Our target is a DUF2262 domain-containing protein.

Here is its sequence: MKNWEIIDGEYTRKVMWINHEIEMKLYYNGEDEIDGEEVDESKVEEMVEKILGNKDYWDKKCKKLFADEFVDWFNEEKWVKPEYSEIYYETKSTDKVEKELLKIIGKEDTEKIMKNNLLTKEAFKKLLDNQDMGIIIDYCDGEEDSFFTIAMHEKLFFVDKMFYACCNFNGEIDEYYMD

And here is the starting minibinder: SKGYSKEEFKEMMKELLEFVRKLVEEGKNYQQILNRIYENPKLSRFHTSMTLKEKKAVLRASKKMKKEAEQ

In silico complex, binder last:
Amino acid sequence: MKNWEIIDGEYTRKVMWINHEIEMKLYYNGEDEIDGEEVDESKVEEMVEKILGNKDYWDKKCKKLFADEFVDWFNEEKWVKPEYSEIYYETKSTDKVEKELLKIIGKEDTEKIMKNNLLTKEAFKKLLDNQDMGIIIDYCDGEEDSFFTIAMHEKLFFVDKMFYACCNFNGEIDEYYMD
Amino acid sequence: SKGYSKEEFKEMMKELLEFVRKLVEEGKNYQQILNRIYENPKLSRFHTSMTLKEKKAVLRASKKMKKEAEQ
Repeated sequence: MKNWEIIDGEYTRKVMWINHEIEMKLYYNGEDEIDGEEVDESKVEEMVEKILGNKDYWDKKCKKLFADEFVDWFNEEKWVKPEYSEIYYETKSTDKVEKELLKIIGKEDTEKIMKNNLLTKEAFKKLLDNQDMGIIIDYCDGEEDSFFTIAMHEKLFFVDKMFYACCNFNGEIDEYYMD
Repeated sequence: SKGYSKEEFKEMMKELLEFVRKLVEEGKNYQQILNRIYENPKLSRFHTSMTLKEKKAVLRASKKMKKEAEQ
């Protein structure tokens, strides 16, 4: 597979997403082991080009969706405690947590987290901008059944959750979940 | 790797996919399906976690089952 490397048994590729270098992975009918003669490489490259040609659209759409659908869960389940951040785990300092939050989400939303354990949708979106991200392309029987999954993570404050959006090539998100 | 042959993986997925089919027929979305898998102790190795490969297999199967139900 041209333009792809096998890393830990998976076809892997690095691409630029907005201002991050991220990994793409390729699965063929749910298999991470791919027979090169059965994979249409030109179609895979076309899919990659469609995804990257619309990265601003997808980035905004996913962050809005995740904030709209999941921020309330974090507040209701009381996950929005500074003591749950990786920064606090490493430093035992809420002052350092506050300092990092001020850089990312500003004074008002930082105060809401630090004093009230309250996460706003706008703060959530900004925290997702400071995260590891990945894309998994699922090449399925025929191009129409193929899809890709955008996975986002925010390490500073949401240690145990990944956010997934299963996207089609018609600009829609068919399924989404956190895990 | 997780050390499964293709045949071993398919056999392990059999009970899981039967459970997934029931949930699809009930109209559950993928988040609900995932949560129900984690809550079902009879699904032993899947009860508390799944690998990415296992989750993708469940997702792919649920999409196919939904498409079949629409026919």

Every structure and outcome we discuss is a computed prediction, with no measurement behind it.

## Trial 1: N29H

We begin with N29H, in a binder loop, and it is predicted to bind far more weakly. The asparagine only grazes the target's E175, yet with histidine the binder has no reliable placement. So light a contact doesn't explain the loss. The starting design remains our baseline.

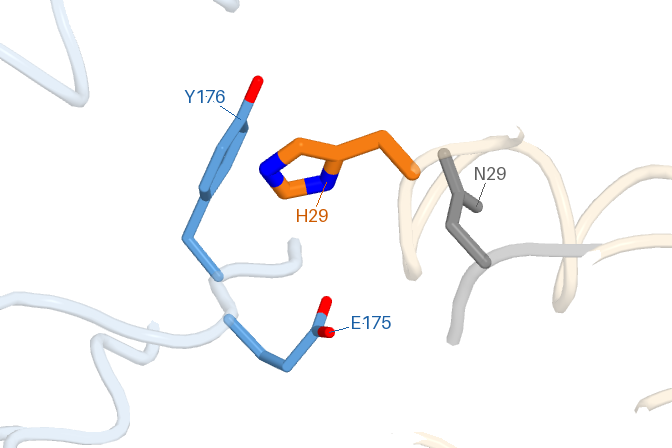
N29H, with the old side chain in gray, the new one in orange, and target residues E175 and Y176 in blue. Here and below, any dashes link polar atoms that lie close in one sampled model; the text follows the consensus of the predictions, so the two can differ.

## Trial 2: L34F

L34F, in the binder's second helix, is computed to be unfavorable. Leucine rests against the target's Y177, while the phenylalanine variant cannot be positioned with confidence. Perhaps the larger, rigid ring doesn't fit there. We keep leucine.

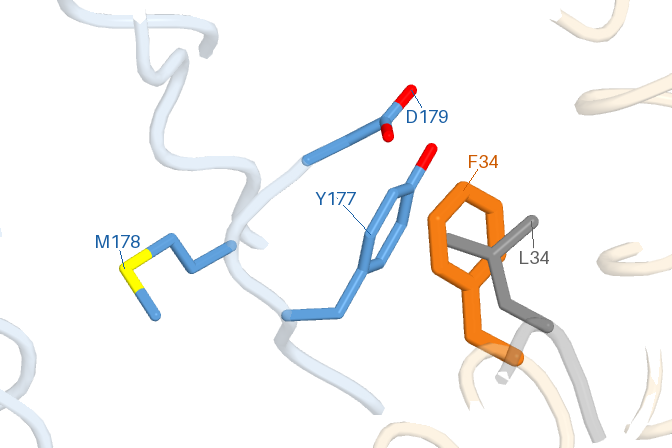
L34F beside target residues Y177, M178 and D179.

## Trial 3: K63Y

Over in the fourth helix, K63Y gives a poorer predicted binder. Lysine lies against the target's F147 and forms a salt bridge with its D174. Tyrosine leaves the binding geometry uncertain, but it cannot supply that positive charge, which may be the trouble. The baseline stands.

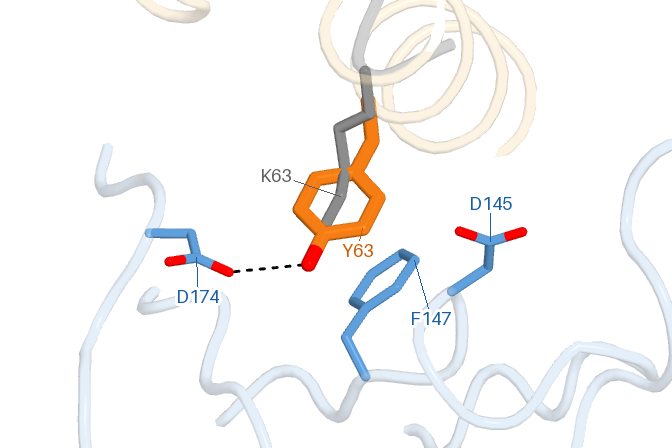
K63Y with the target's D145, F147 and D174.

## Trial 4: Y30R

Y30R, in the second helix, is predicted to diminish binding sharply. Tyrosine sits against the target's E175 and Y177, and its backbone hydrogen-bonds to E175. Arginine yields no dependable arrangement, so we can only infer that this spot prefers an uncharged packing surface, despite the nearby acid. Tyrosine stays.

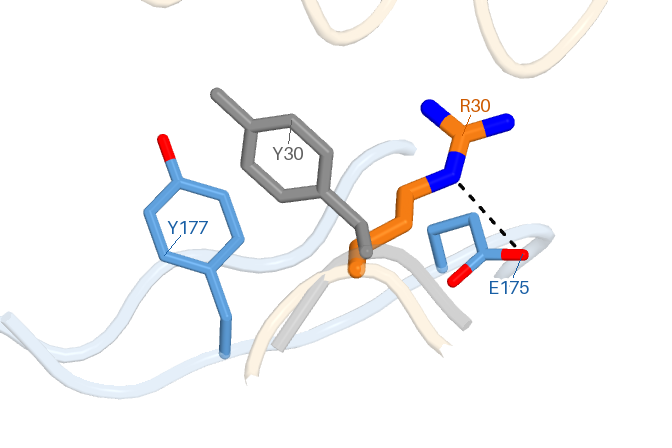
Y30R next to target residues E175 and Y177.

## Trial 5: K63R

Now take K63R, which is predicted to bind more tightly. Like lysine, arginine touches the target's F147 and pairs with its D174. Elsewhere, binder K53 gains packing against target D32, and binder K56 against target I136, while binder L59 loses touch with target E175.

Arginine's broad, flat charged group may serve an aromatic ring and a carboxylate together better than lysine does. K63R enters the baseline.

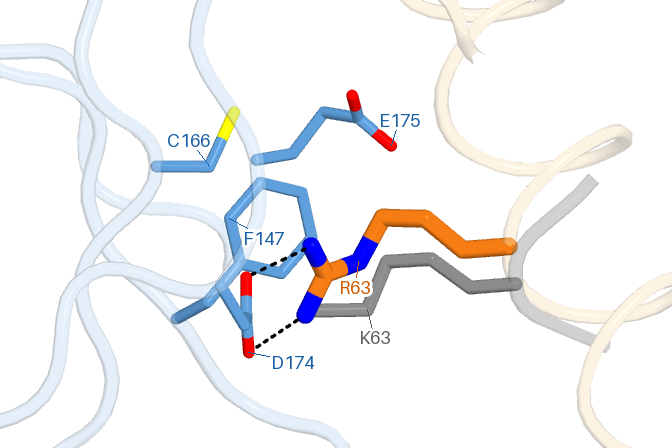
K63R among target residues F147, C166, D174 and E175.

## Trial 6: Q31I

The substitution Q31I, in the second helix, is computed to be strongly unfavorable. Glutamine lies along the target's Y177 and M178 and hydrogen-bonds to the M178 backbone. With isoleucine, no convincing complex emerges, plausibly because its branched hydrocarbon side chain cannot make that bond. We retain glutamine.

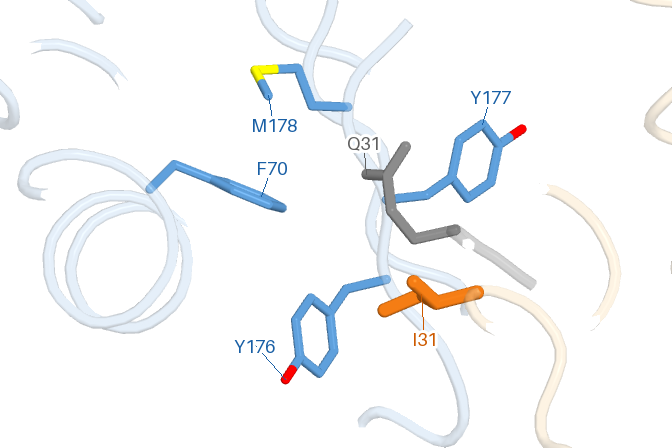
Q31I with the target's F70, Y176, Y177 and M178.

## Trial 7: K53N

K53N, in the fourth helix, leaves predicted binding about the same. Lysine packs and forms a salt bridge with the target's D32, whereas asparagine finds no lasting partner. Binder K56 also loses its salt bridge to target D138 and its hydrogen bond to target T149. These interactions seem to add little overall, perhaps because water competes for them. The baseline keeps K53.

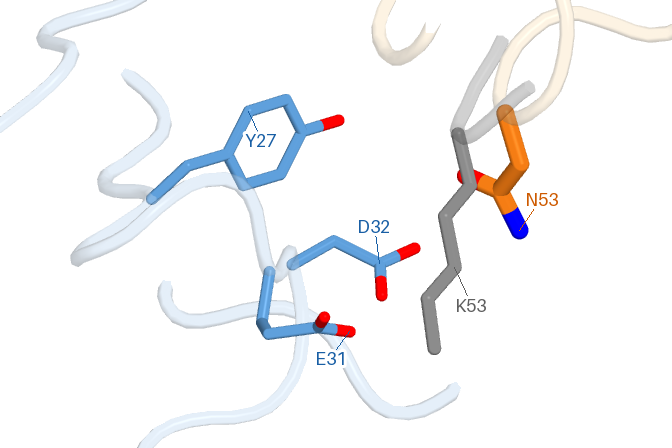
K53N near target residues Y27, E31 and D32.

## Trial 8: L34D

With L34D, the design is predicted to bind more weakly. In this baseline, leucine contacts the target's Y177 and D179. Aspartate gives up that packing and brings a negative charge close to D179, and binder Y38 stops packing there too. Charge repulsion is a likely cost. Taken with phenylalanine, this suggests a place for a medium-sized hydrophobic residue, so leucine remains.

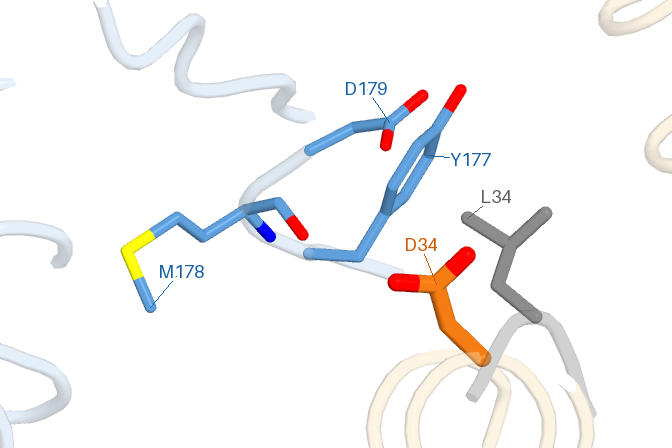
L34D alongside the target's Y177, M178 and D179.

## Trial 9: R63Q

R63Q makes a much poorer predicted binder. Glutamine loses arginine's packing against target F147 and its salt bridge to D174, merely brushing D174 and E175. Although some contacts appear elsewhere, binder Y30 loses its backbone hydrogen bond and binder L59 leaves target F147. Both neutral replacements at position 63 have now fared badly, which points to the positive charge. We stay with arginine.

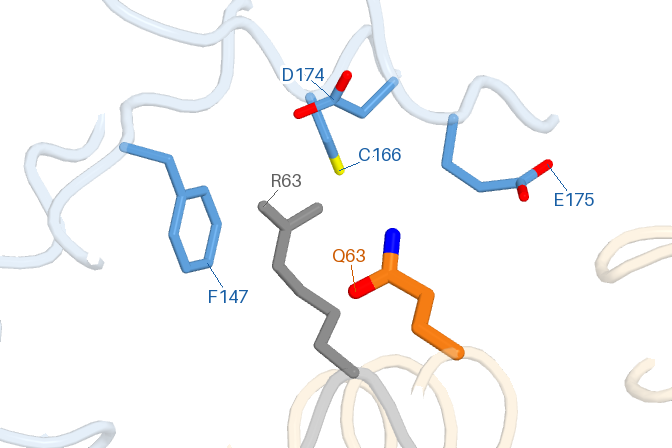
R63Q with target residues F147, C166, D174 and E175.

## Trial 10: K56Q

K56Q, in the fourth helix, is predicted to boost binding greatly. Lysine packs against the target's Y27 and I136, with a salt bridge to D138 and a hydrogen bond to T149. Glutamine keeps the packing and replaces those polar links with a hydrogen bond to D138. Meanwhile, binder R60 gains contact with target Y28 and C140 and a hydrogen bond to target N29.

Notice that R60 also pairs with D138. A neutral residue at 56 may relieve crowding of positive charges and let the arginine settle in. We carry K56Q forward.

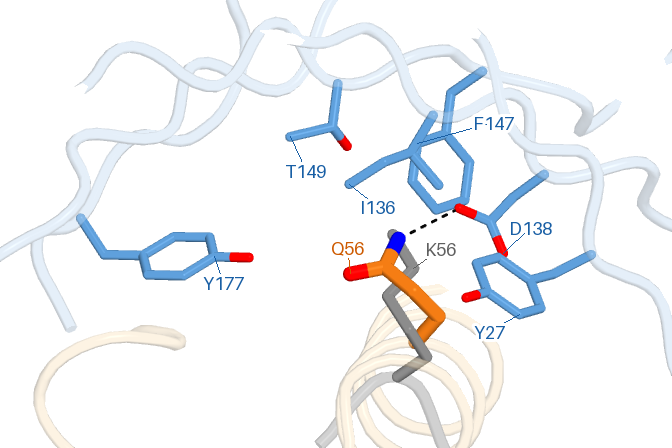
K56Q amid target residues including Y27, I136, D138 and T149.

## Trial 11: R60M

One helical turn along, R60M is computed to be unfavorable. Methionine still lies against the target's D138, C140 and F147, but it lacks arginine's salt bridge to D138 and hydrogen bond to target N29. Packing alone apparently cannot replace those polar interactions, and R60 stays.

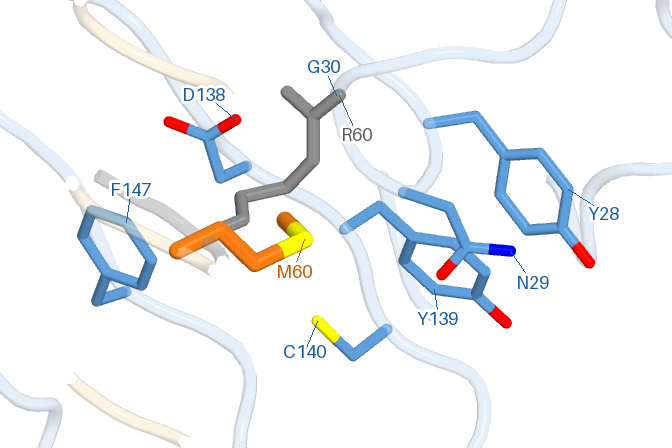
R60M with target residues including Y28, N29, D138, C140 and F147.

## Trial 12: K55I

In the same helix, K55I is predicted to diminish binding. It trades lysine's salt bridge with the target's D179 for packing against its Y177. Binder Q56 gains hydrogen bonds to target T149 and Y177, while binder L34 loses contact with D179. The charge pair seems worth more than these gains, so we keep lysine.

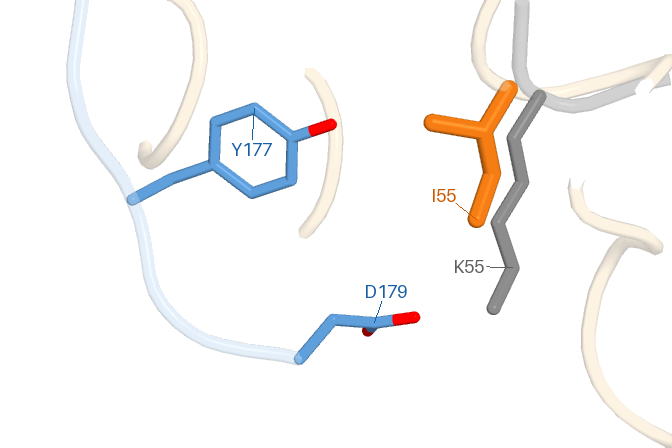
K55I beside the target's Y177 and D179.

## Trial 13: H47Y

Turning to the third helix, H47Y gives a better predicted binder. Histidine has no consistent contact with the target. Tyrosine both touches and hydrogen-bonds to target D179, although binder L52 slips away from target Y27. The longer side chain probably puts its hydroxyl within reach of the acid. H47Y joins the baseline.

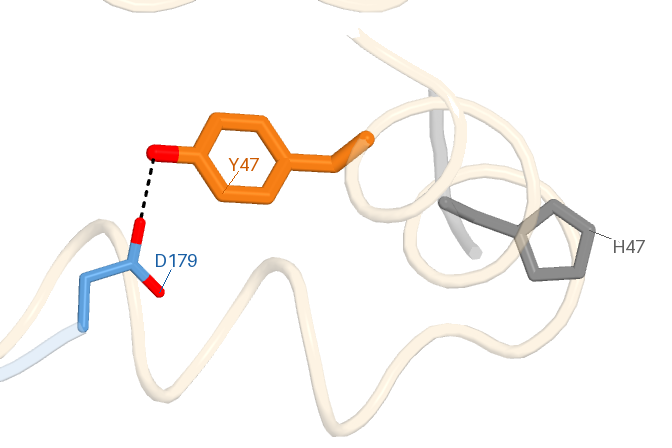
H47Y and the target's D179.

## Trial 14: Y47K

At the same position, Y47K is predicted to bind much more weakly. You might expect lysine to pair with target D179, but it makes no stable contact, and tyrosine's packing and hydrogen bond are gone. Other contacts shift too: binder K53 loses a salt bridge to target E31, and binder R60 its hydrogen bond to target N29. Ring shape and hydroxyl placement seem to matter more than charge here. We hold on to tyrosine.

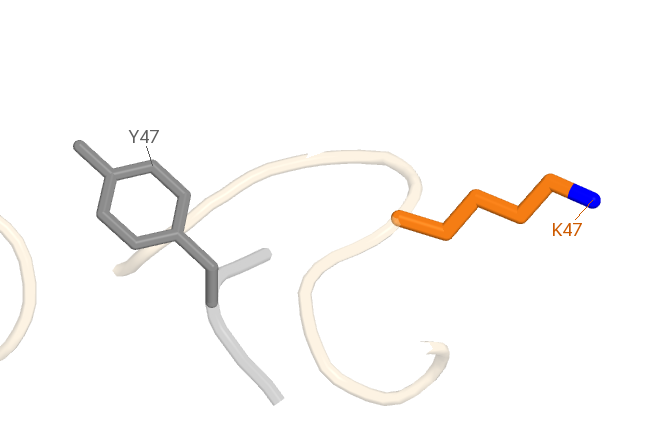
Y47K, with the old binder laid onto the new pose and no target residue near enough to draw.

## Trial 15: K67W

K67W, late in the fourth helix, is computed to be roughly neutral. Lysine's salt bridge to target D145 disappears, and tryptophan finds no steady partner. Binder R60 also loses its hydrogen bond to target N29. Neither link appears essential, and the baseline is unchanged.

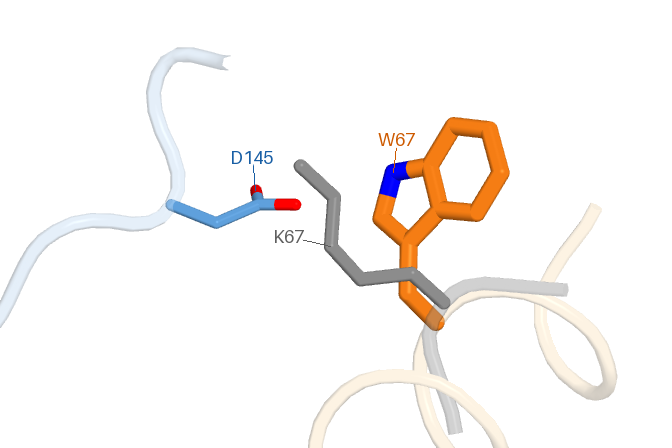
K67W near target residue D145.

## Trial 16: Y30M

Y30M makes little difference to predicted binding. Methionine reproduces tyrosine's packing against the target's E175 and Y177, and the backbone hydrogen bond to E175 survives. Recalling Y30R, we can infer that the position wants a sizable uncharged side chain, though not necessarily a ring. The baseline retains tyrosine.

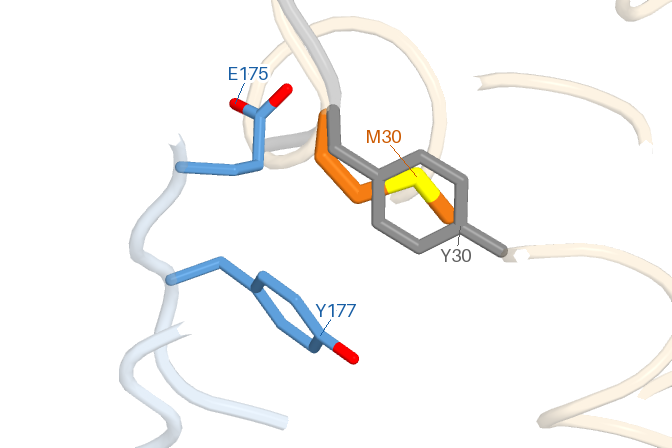
Y30M against the target's E175 and Y177.

## What the target wants

The best design combines H47Y, K56Q and K63R. It has a confidently modelled interface and is predicted to bind far more tightly than the starting design.

Here is its sequence: SKGYSKEEFKEMMKELLEFVRKLVEEGKNYQQILNRIYENPKLSRFYTSMTLKEKQAVLRASRKMKKEAEQ

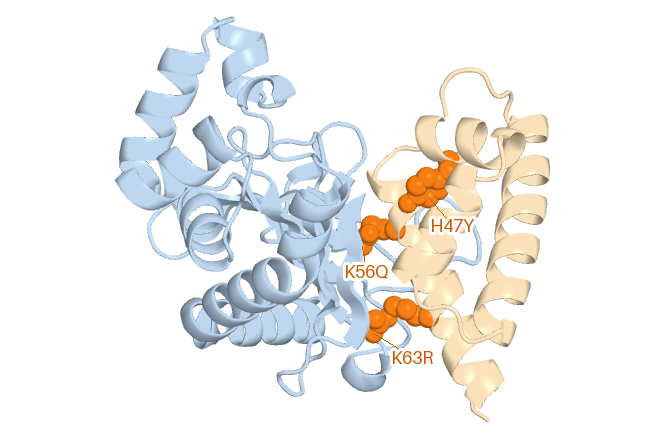
The whole final complex, with the target in pale blue, the binder in pale orange, and the side chains changed by H47Y, K56Q and K63R as orange spheres.

So what do the predictions favor? This target surface mixes acids with aromatic rings, and it rewards positive charge at particular places. Binder K55 pairs with target D179, R60 with target D138, and R63 with target D174, and both arginines also lie against the target's F147. At binder position 56, however, neutral glutamine is much preferred to lysine, and the charges at 53 and 67 each appear dispensable.

Along the target's E175 to D179 stretch, the predictions favor close packing and well-placed hydrogen bonds. On the binder, that means tyrosine or methionine at 30, glutamine at 31 to reach the target backbone, leucine at 34, and tyrosine at 47 to engage D179. Asparagine is also preferred to histidine at binder position 29, for reasons the contacts leave unclear.

Finally, the predictions argue against removing the binder's charges at 55, 60 or 63, giving up the hydrogen bond at 31, or putting an acid or a bulky ring at 34. They also discourage adding positive charge at 30 or 47 simply because a target acid is nearby.